# Editing an antibody Fv against a Spongiibacter polyhydroxyalkanoic acid system protein

Target sequence: MVSTISISQSHAKSEDDVREMLESLAEKLKHEYDVTAQWLSDRELELKRSGIEGRLTMLSGEVKVDLRLGMLMSPFKSKIRDELSRAMAEKLA

Starting heavy and light variable domains: VH: QVQLVQSGAEVKKPGSSVKVSCKASGYIYKNYFIEWVRQAPGQGLEWMGIILVTREVADYNQRFKGRVTITADESTSTAYMELSSLRSEDTAVYYCARNWDPDDQYNQLWGQGTLVTVSS VL: DIVMTQTPLSLSVTPGQPASISCRSSQSLVKNDDGSGLHWYLQKPGQSPQLLIYEASNRSSGVPDRFSGSGSGTDFTLKISRVEAEDVGVYYCMQRTDESPTFGQGTKLEIK

Structure prediction before any mutation:
């Protein structure tokens, strides 16, 4: 992995609403990037595909997204970051 | 056996466009990237751009100033590179290369190359 | 653009002897991980390029172990421990970072 994306988004949603948002986001990423997702705990959703390793973390009043990109995915870093930031801002507003 | 087969050689006039195809034959339906690289006669290699085939998201060498467009048709396992506003210095062999990176083990396969000659 | 400079530009080697090719970048290729965005290619006469080494030191599938890569930052080396007739061709280094990839000018390897 050669590039990283880190995004934090504040919110006032309930934990159940945030989990539903994260699952909806994961389904969108599955369709767009062929990512698989699995919950590692109540608060951490793992994302995986060839060339992407990621973690969606539920914190108090905040969601954190961390992605590591492989060499071939790194040219698309800005596009992925912008899409994630926009989706999180829209869904957590 | 998997192969990348490119379209045949072309002779073009300055100011026209060329579209080179790159078809993957064999058993391939996985996530992968197609890159395009060209080589002018007697010269080195020049990177043109890359596409993530399943998303049709591309990134380009800015030296081409928007003259290059890379597309893909997943249903036919074919990628395309179109170069517009051709100049004599665009005369080159154009290569496609298929890349994929399962478990961070980089894999690559090259097409046979397509000669594009630009002359009056 | 990151400029990649290869030395020598031409190399004539007796079969069975070692060969070494140097590649220098105009700026550091260090990433936030442990790898370098430096790759090595061979283009044999009349053929398409083929990947030899990726991320400075990893051999591509099917590449003989007589090929090795090393280096980091701005200075990189490709070594062939014992040159064989099939190694003839032009060797290119290439950087792949967040900027557009660029190649070195090439090193022609010949058998004498």
């Amino acid at each position: 992995m050669v590039s990283t994306i880190s995004i934090s988004q504040s919110h006032a949603k309930s934990e159940d609403d945030v989990r539903e948002m994260l699952e909806s986001l994961a389904e969108k990423l599955k369709h767009e990037y062929d990512v698989t997702a699995q919950w590692l705990s109540d608060r951490e959703l793992e994302l995986k595909r060839s060339g992407i390793e990621g973690r969606l973390t539920m914190l108090s009043g905040e969601v954190k997204v961390d992605l590591r990109l492989g060499m071939l995915m790194s040219p698309f870093k800005s596009k992925i970051r912008d899409e994630l930031s926009r989706a999180m801002a829209e869904k957590l507003a | 056996q998997v192969q990348l087969v490119q379209s045949g050689a072309e002779v073009k006039k300055p100011g026209s466009s060329v579209k080179v195809s790159c078809k993957a034959s064999g058993y391939i339906y996985k996530n992968y990237f197609i890159e395009w690289v060209r080589q002018a006669p007697g010269q080195g290699l020049e990177w043109m751009g890359i596409i993530l085939v399943t998303r049709e998201v591309a990134d380009y060498n800015q030296r081409f100033k928007g003259r290059v467009t890379i597309t893909a048709d997943e249903s036919t396992s074919t990628a395309y590179m179109e170069l517009s506003s051709l100049r004599s210095e665009d005369t080159a062999v154009y290569y496609c290369a298929r890349n994929w990176d399962p478990d961070d083990q980089y894999n690559q396969l090259w097409g046979q190359g397509t000669l594009v000659t630009v002359s009056s | 653009d990151i400029v990649m400079t290869q030395t020598p530009l031409s190399l004539s080697v007796t079969p069975g002897q070692p060969a070494s090719i140097s590649c220098r970048s105009s700026q550091s290729l260090v990433k936030n991980d442990d790898g370098s965005g430096l790759h090595w290619y061979l283009q044999k006469p009349g053929q398409s390029p083929q990947l030899l080494i990726y991320e400075a030191s990893n051999r591509s599938s099917g590449v003989p172990d007589r090929f090795s890569g090393s280096g980091s930052g701005t200075d990189f080396t490709l070594k062939i421990s014992r040159v064989e007739a099939e190694d003839v061709g032009v060797y290119y280094c290439m950087q792949r970072t967040d900027e557009s990839p660029t190649f070195g000018q090439g090193t022609k390897l010949e058998i004498k």

The site on this polyhydroxyalkanoic acid system protein centered on a hydrophobic helical stretch, M71, L72, M73, P75 and F76. It also included the target's E32, Y33, D34, R49, K79 and N-terminal residues.

Antibody residues are marked heavy or light, and unmarked residues belong to the target. Numbering is sequential along each chain. All structures and outcomes here were computed predictions, not laboratory measurements. Each trial was compared with its parent, the best design up to that point.

## Trial 1: light P to W at position 101

Light P101, in CDR-L3, had no lasting contact with the target. The edit was predicted to enhance binding. Light W101 lay against L72 and P75, so its large ring probably covered hydrophobic surface that proline could not reach. This design became the parent.

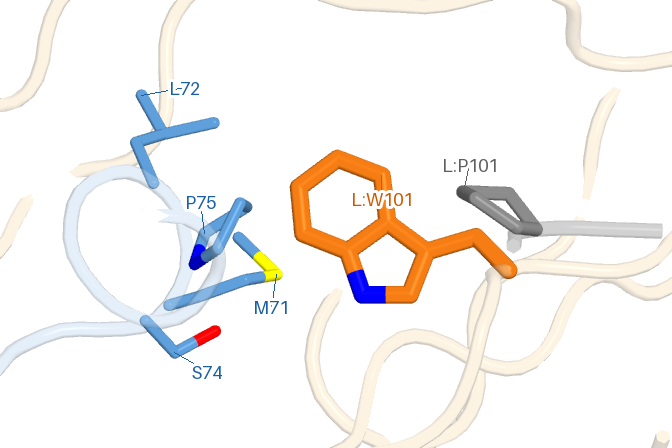
Light P to W at position 101 near M71, L72, S74 and P75, with the old side chain gray, the new one orange and target residues blue. These views use one predicted model apiece and draw its polar contacts as dashes; some don't hold up in repeat predictions, and the text doesn't count them.

## Trial 2: heavy F to D at position 33, L to I at 52 and N to Q at 99

Heavy F33 touched L72, M73 and F76, heavy L52 touched Y33, M73 and F76, and heavy N99 touched L72. Once edited, the antibody became a far weaker predicted binder, and the parent stayed. No reliable placement on the target emerged. Putting a charge against hydrophobic residues was a plausible cause, although the edits were not separated.

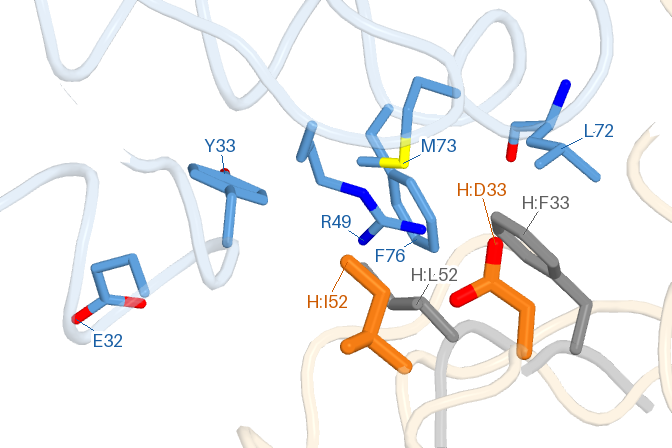
Heavy L to I at position 52 and F to D at 33, with Y33, L72, M73 and F76.

## Trial 3: light K to F at position 31

Light K31, in CDR-L1, made no persistent contact. When phenylalanine went in, predicted affinity fell, and the edit was dropped. Light F31 reached M1, while heavy L52 lost M73. A contact at the target's terminus may have been poor compensation for one at the center.

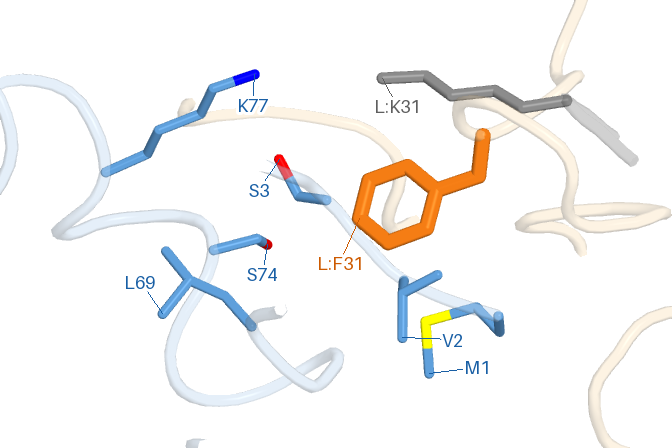
Light K to F at position 31, with M1, V2 and S3.

## Trial 4: heavy I to E at position 50 and N to W at 99

Heavy I50 rested on P75, and heavy N99 on L72. Modelled binding deteriorated sharply, so the parent stood. The complex was too uncertain to read contacts from. A buried charge beside P75, crowding beside L72, or both could have been responsible.

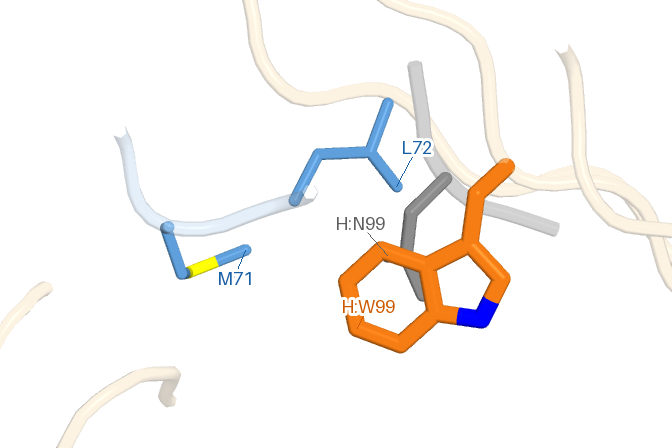
Heavy N to W at position 99, with M71 and L72.

## Trial 5: heavy N to D at position 31, R to V at 55 and V to L at 57

Heavy N31, in CDR-H1, hydrogen-bonded to D34 and touched R49. In CDR-H2, heavy R55 lay against E32 and Y33 and formed salt bridges with E32 and E83, while heavy V57 touched F76 and K79. Together the edits were predicted to benefit binding, and all were carried forward.

Heavy D31 formed a salt bridge with R49, heavy V55 sat against E32, Y33 and D34, and heavy L57 added Y33 to the old contacts. Elsewhere, heavy L52 traded Y33 and F76 for R49, heavy A58 lost its backbone hydrogen bond to K79, and light N32 gained one to the V2 backbone. The new charge pairing and nonpolar packing probably outweighed the lost salt bridges, but no single edit could be credited.

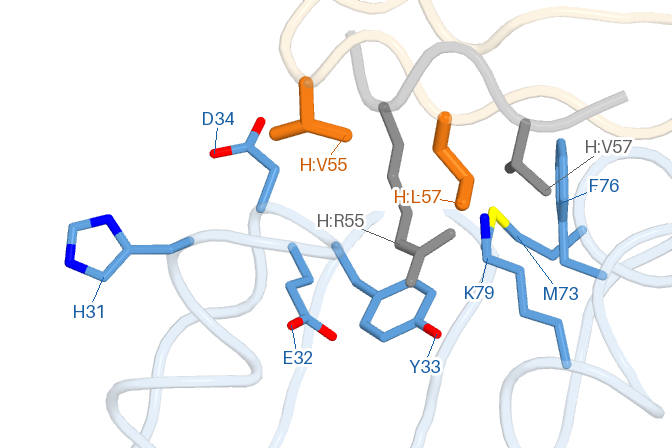
Heavy R to V at position 55 and V to L at 57, with E32, Y33, D34, F76 and K79.

## Trial 6: heavy F to L at position 33 and light R to Y at 96

Heavy F33 contacted L72 and M73, and light R96 leaned on M71. Introducing the pair decreased computed affinity, and neither edit was kept. The antibody shifted, with heavy L33 on L72 and F76 and light Y96 only grazing M71 and S74. A looser fit around the two target methionines may have been the cost.

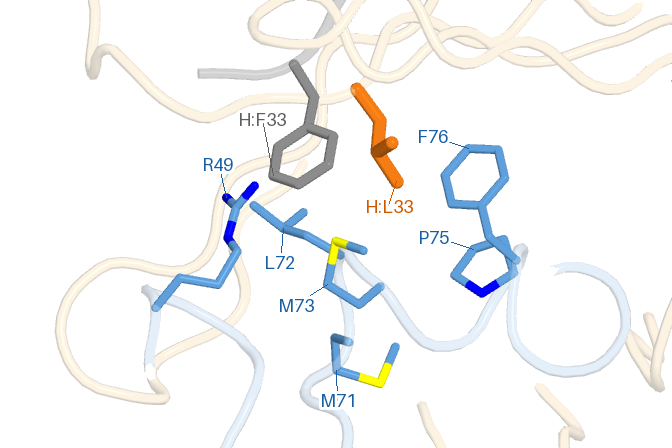
Heavy F to L at position 33, with L72, M73 and F76.

## Trial 7: heavy F to N at position 33, I to L at 50 and L to F at 57

Heavy F33 covered L72 and M73, heavy I50 met P75, and heavy L57 touched Y33, F76 and K79. The prediction was greatly reduced binding, so the parent remained.

In a shifted complex, heavy N33 hydrogen-bonded to the L72 backbone, heavy L50 touched P75 and F76, and heavy F57 touched Y33 and F76. The hydrogen bond perhaps failed to replace aromatic packing, though the other edits could also have hurt.

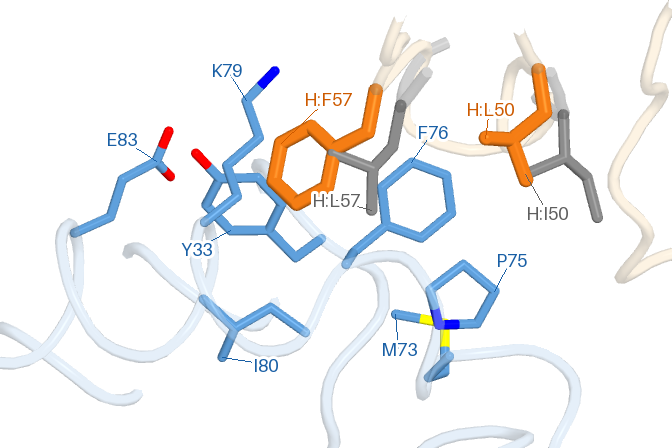
Heavy L to F at position 57 and I to L at 50, with Y33, P75, F76 and K79.

## Trial 8: heavy N to L at position 99 and light K to F at 31

Heavy N99, in CDR-H3, touched L72, while light K31 now brushed M1 and V2. With both edits in, predicted binding was neither clearly tighter nor weaker, and the parent was retained. Heavy L99 kept L72, and light F31 met S3, G70 and M71. Losses elsewhere, including the hydrogen bond from light N32 to V2, may have offset that gain.

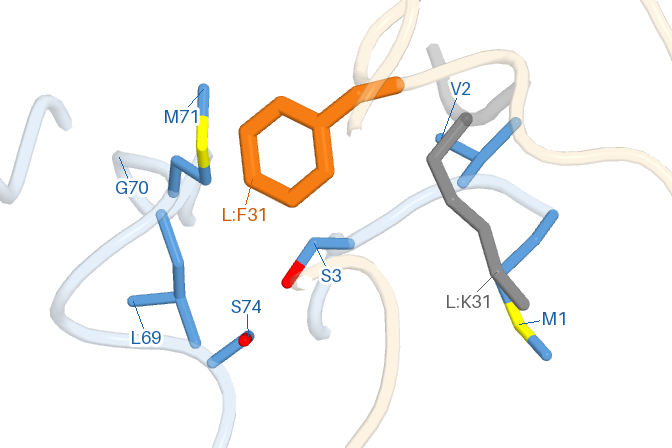
Light K to F at position 31, with S3, G70 and M71.

## Trial 9: heavy W to S at position 100

Heavy W100 only skimmed L72. When serine replaced it, expected affinity fell, and the edit was discarded. Heavy S100 made no stable contact, the antibody moved, and heavy F33 lost M73. The tryptophan may have braced the binding loops despite hardly meeting the target.

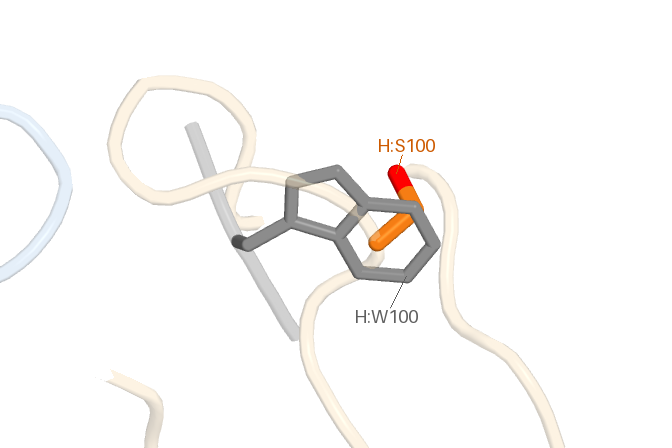
Heavy W to S at position 100, with the parent overlaid on the new pose and no target residue near enough to draw.

## Trial 10: heavy E to G at position 56 and D to I at 101

Heavy E56 had no regular target partner, and heavy D101 grazed S50 and L72. Computed binding remained comparable, so the parent stayed. Heavy G56 likewise had no partner, and heavy I101 settled against L72. That gain may have been cancelled as heavy L52 left R49 and heavy V55 left E32.

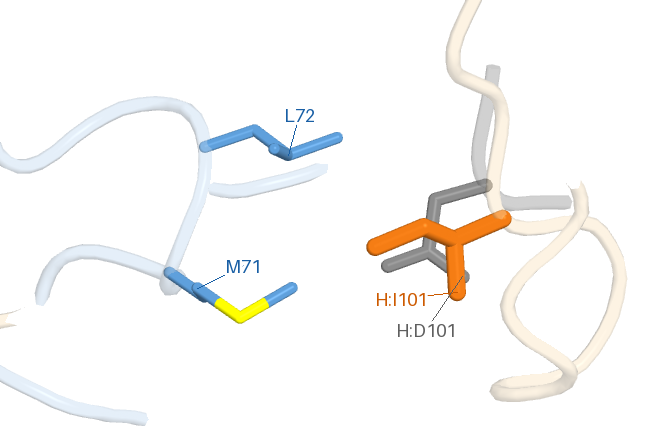
Heavy D to I at position 101, with M71 and L72.

## Trial 11: light E to L at position 99

Light E99, in CDR-L3, did not consistently touch the target. The edit was predicted to be strongly detrimental and was not kept. Light L99 reached P75, but heavy I50 lost P75 and light N32 lost its hold on V2. The leucine may have displaced better interactions, though these changes did not clearly explain so large a drop.

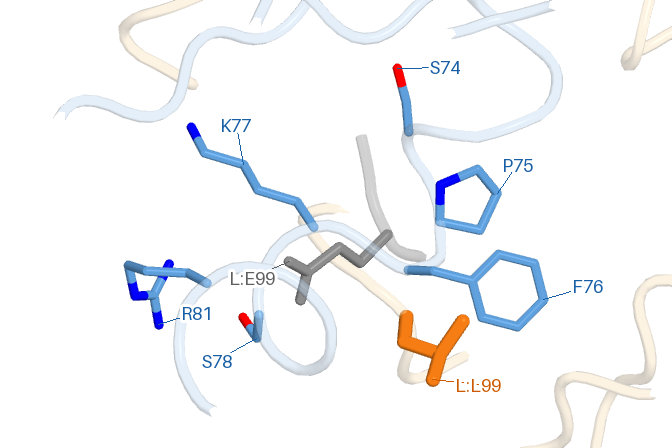
Light E to L at position 99, with S74, P75 and F76.

## Trial 12: heavy I to W at position 50, light N to V at 32 and light H to I at 39

Heavy I50 touched P75, light N32 hydrogen-bonded to the V2 backbone and touched S3, and light H39 met M71. Introducing these edits greatly decreased predicted affinity, leaving the parent in place. The antibody shifted, heavy W50 lay on F76, and neither light V32 nor light I39 held a contact. Extra bulk and the lost light-chain contacts were both plausible causes.

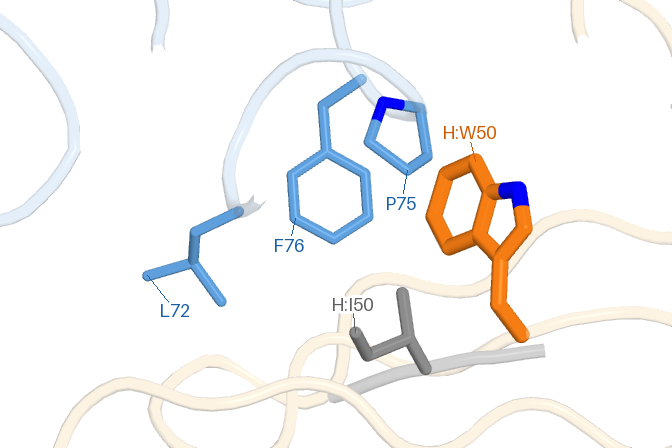
Heavy I to W at position 50, with L72, P75 and F76.

## Trial 13: heavy T to I at position 54 and D to I at 101

Heavy T54 made only glancing contact with D34 and R49, as did heavy D101 with S50 and L72. The prediction was enhanced binding, and this design became the parent.

Heavy I54 packed against D34 and heavy I101 against L72, probably filling loose spots while the other contacts held. The heavy 101 edit had brought no net gain in trial 10, which hinted at a role for heavy I54, but neither edit was tested alone.

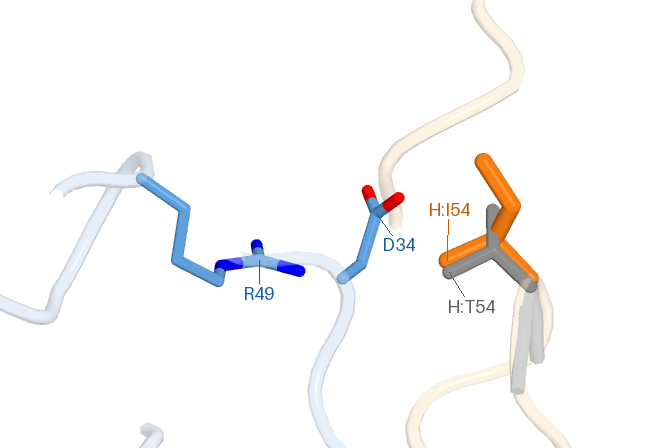
Heavy T to I at position 54, with D34 and R49.

## Trial 14: heavy L to Q at position 52, heavy V to L at 55 and light D to W at 33

Heavy L52 touched R49, heavy V55 spanned E32, Y33 and D34, and light D33 met M1. Once edited, the antibody became a weaker predicted binder and was set aside. Heavy Q52 touched F76, heavy L55 touched Y33 and R49, and light W33 scarcely reached M1. Heavy I54 lost D34 and heavy L57 lost Y33, suggesting a disturbed CDR-H2 fit.

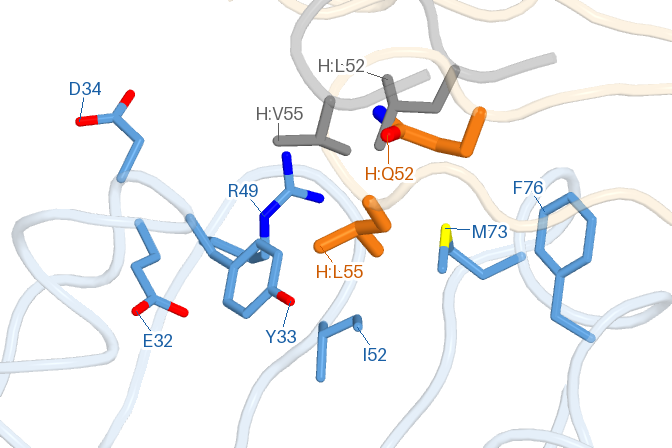
Heavy V to L at position 55 and L to Q at 52, with Y33, D34, R49 and F76.

## Trial 15: heavy I to H at position 54, heavy L to H at 57 and light D to L at 33

Heavy I54 rested on D34, heavy L57 on Y33 and F76, and light D33 on M1. When these edits went in, modelled affinity fell, and the parent stood. Both histidines kept the old partners, and heavy H57 added a hydrogen bond to K79, while light L33 lost M1. That loss, or the cost of burying polar rings, may have outweighed the new bond.

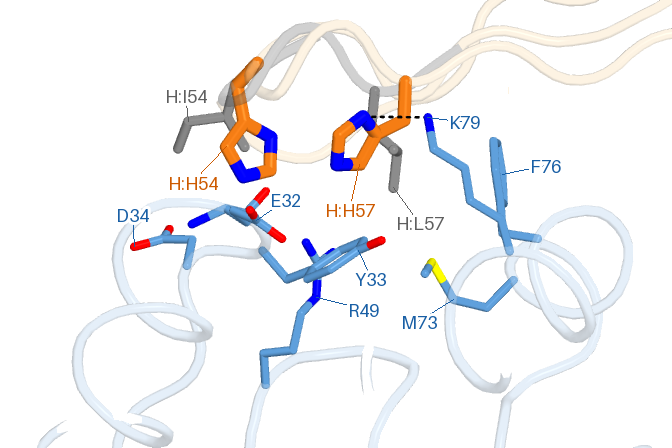
Heavy L to H at position 57 and I to H at 54, with Y33, D34, F76 and K79.

## The resulting design

The trial 13 design was best overall, with a confidently modelled interface and far better predicted binding than the start. Its new residues were light W101 and heavy D31, I54, V55, L57 and I101.

Its sequence: VH: QVQLVQSGAEVKKPGSSVKVSCKASGYIYKDYFIEWVRQAPGQGLEWMGIILVIVELADYNQRFKGRVTITADESTSTAYMELSSLRSEDTAVYYCARNWIPDDQYNQLWGQGTLVTVSS VL: DIVMTQTPLSLSVTPGQPASISCRSSQSLVKNDDGSGLHWYLQKPGQSPQLLIYEASNRSSGVPDRFSGSGSGTDFTLKISRVEAEDVGVYYCMQRTDESWTFGQGTKLEIK

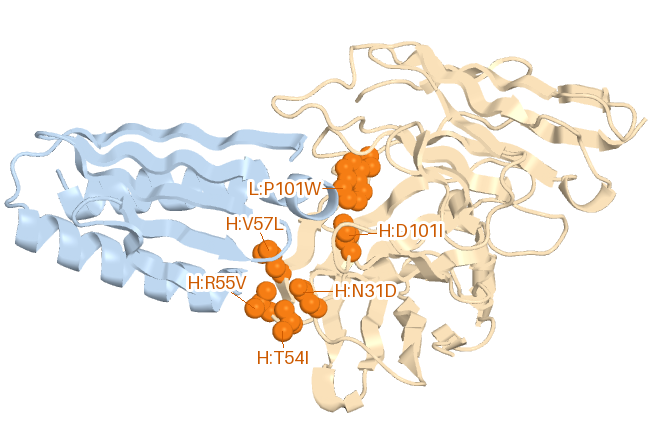
The whole complex, with the target pale blue, the antibody pale orange and the changed side chains as orange spheres.

## What this target wants from a binder

The predictions favored hydrophobic cover over the target's central helix: aromatic heavy F33 on L72 and M73, aromatic light W101 on L72 and P75, and aliphatic heavy I50 and I101 on P75 and L72 respectively. Heavy Y106, light H39 and light R96 surrounded M71. Around E32, Y33 and D34, they favored aliphatic side chains at heavy 54, 55 and 57, along with an acid at heavy 31 facing R49, although these gains came in groups.

They disfavored shrinking heavy W100 or putting leucine at light 99. Designs that replaced heavy F33 or I50, or put polar residues at heavy 52 or at heavy 54 and 57, also fared worse, always alongside other edits. A new contact was no guarantee of better predicted binding, particularly when it displaced an existing one on the helix.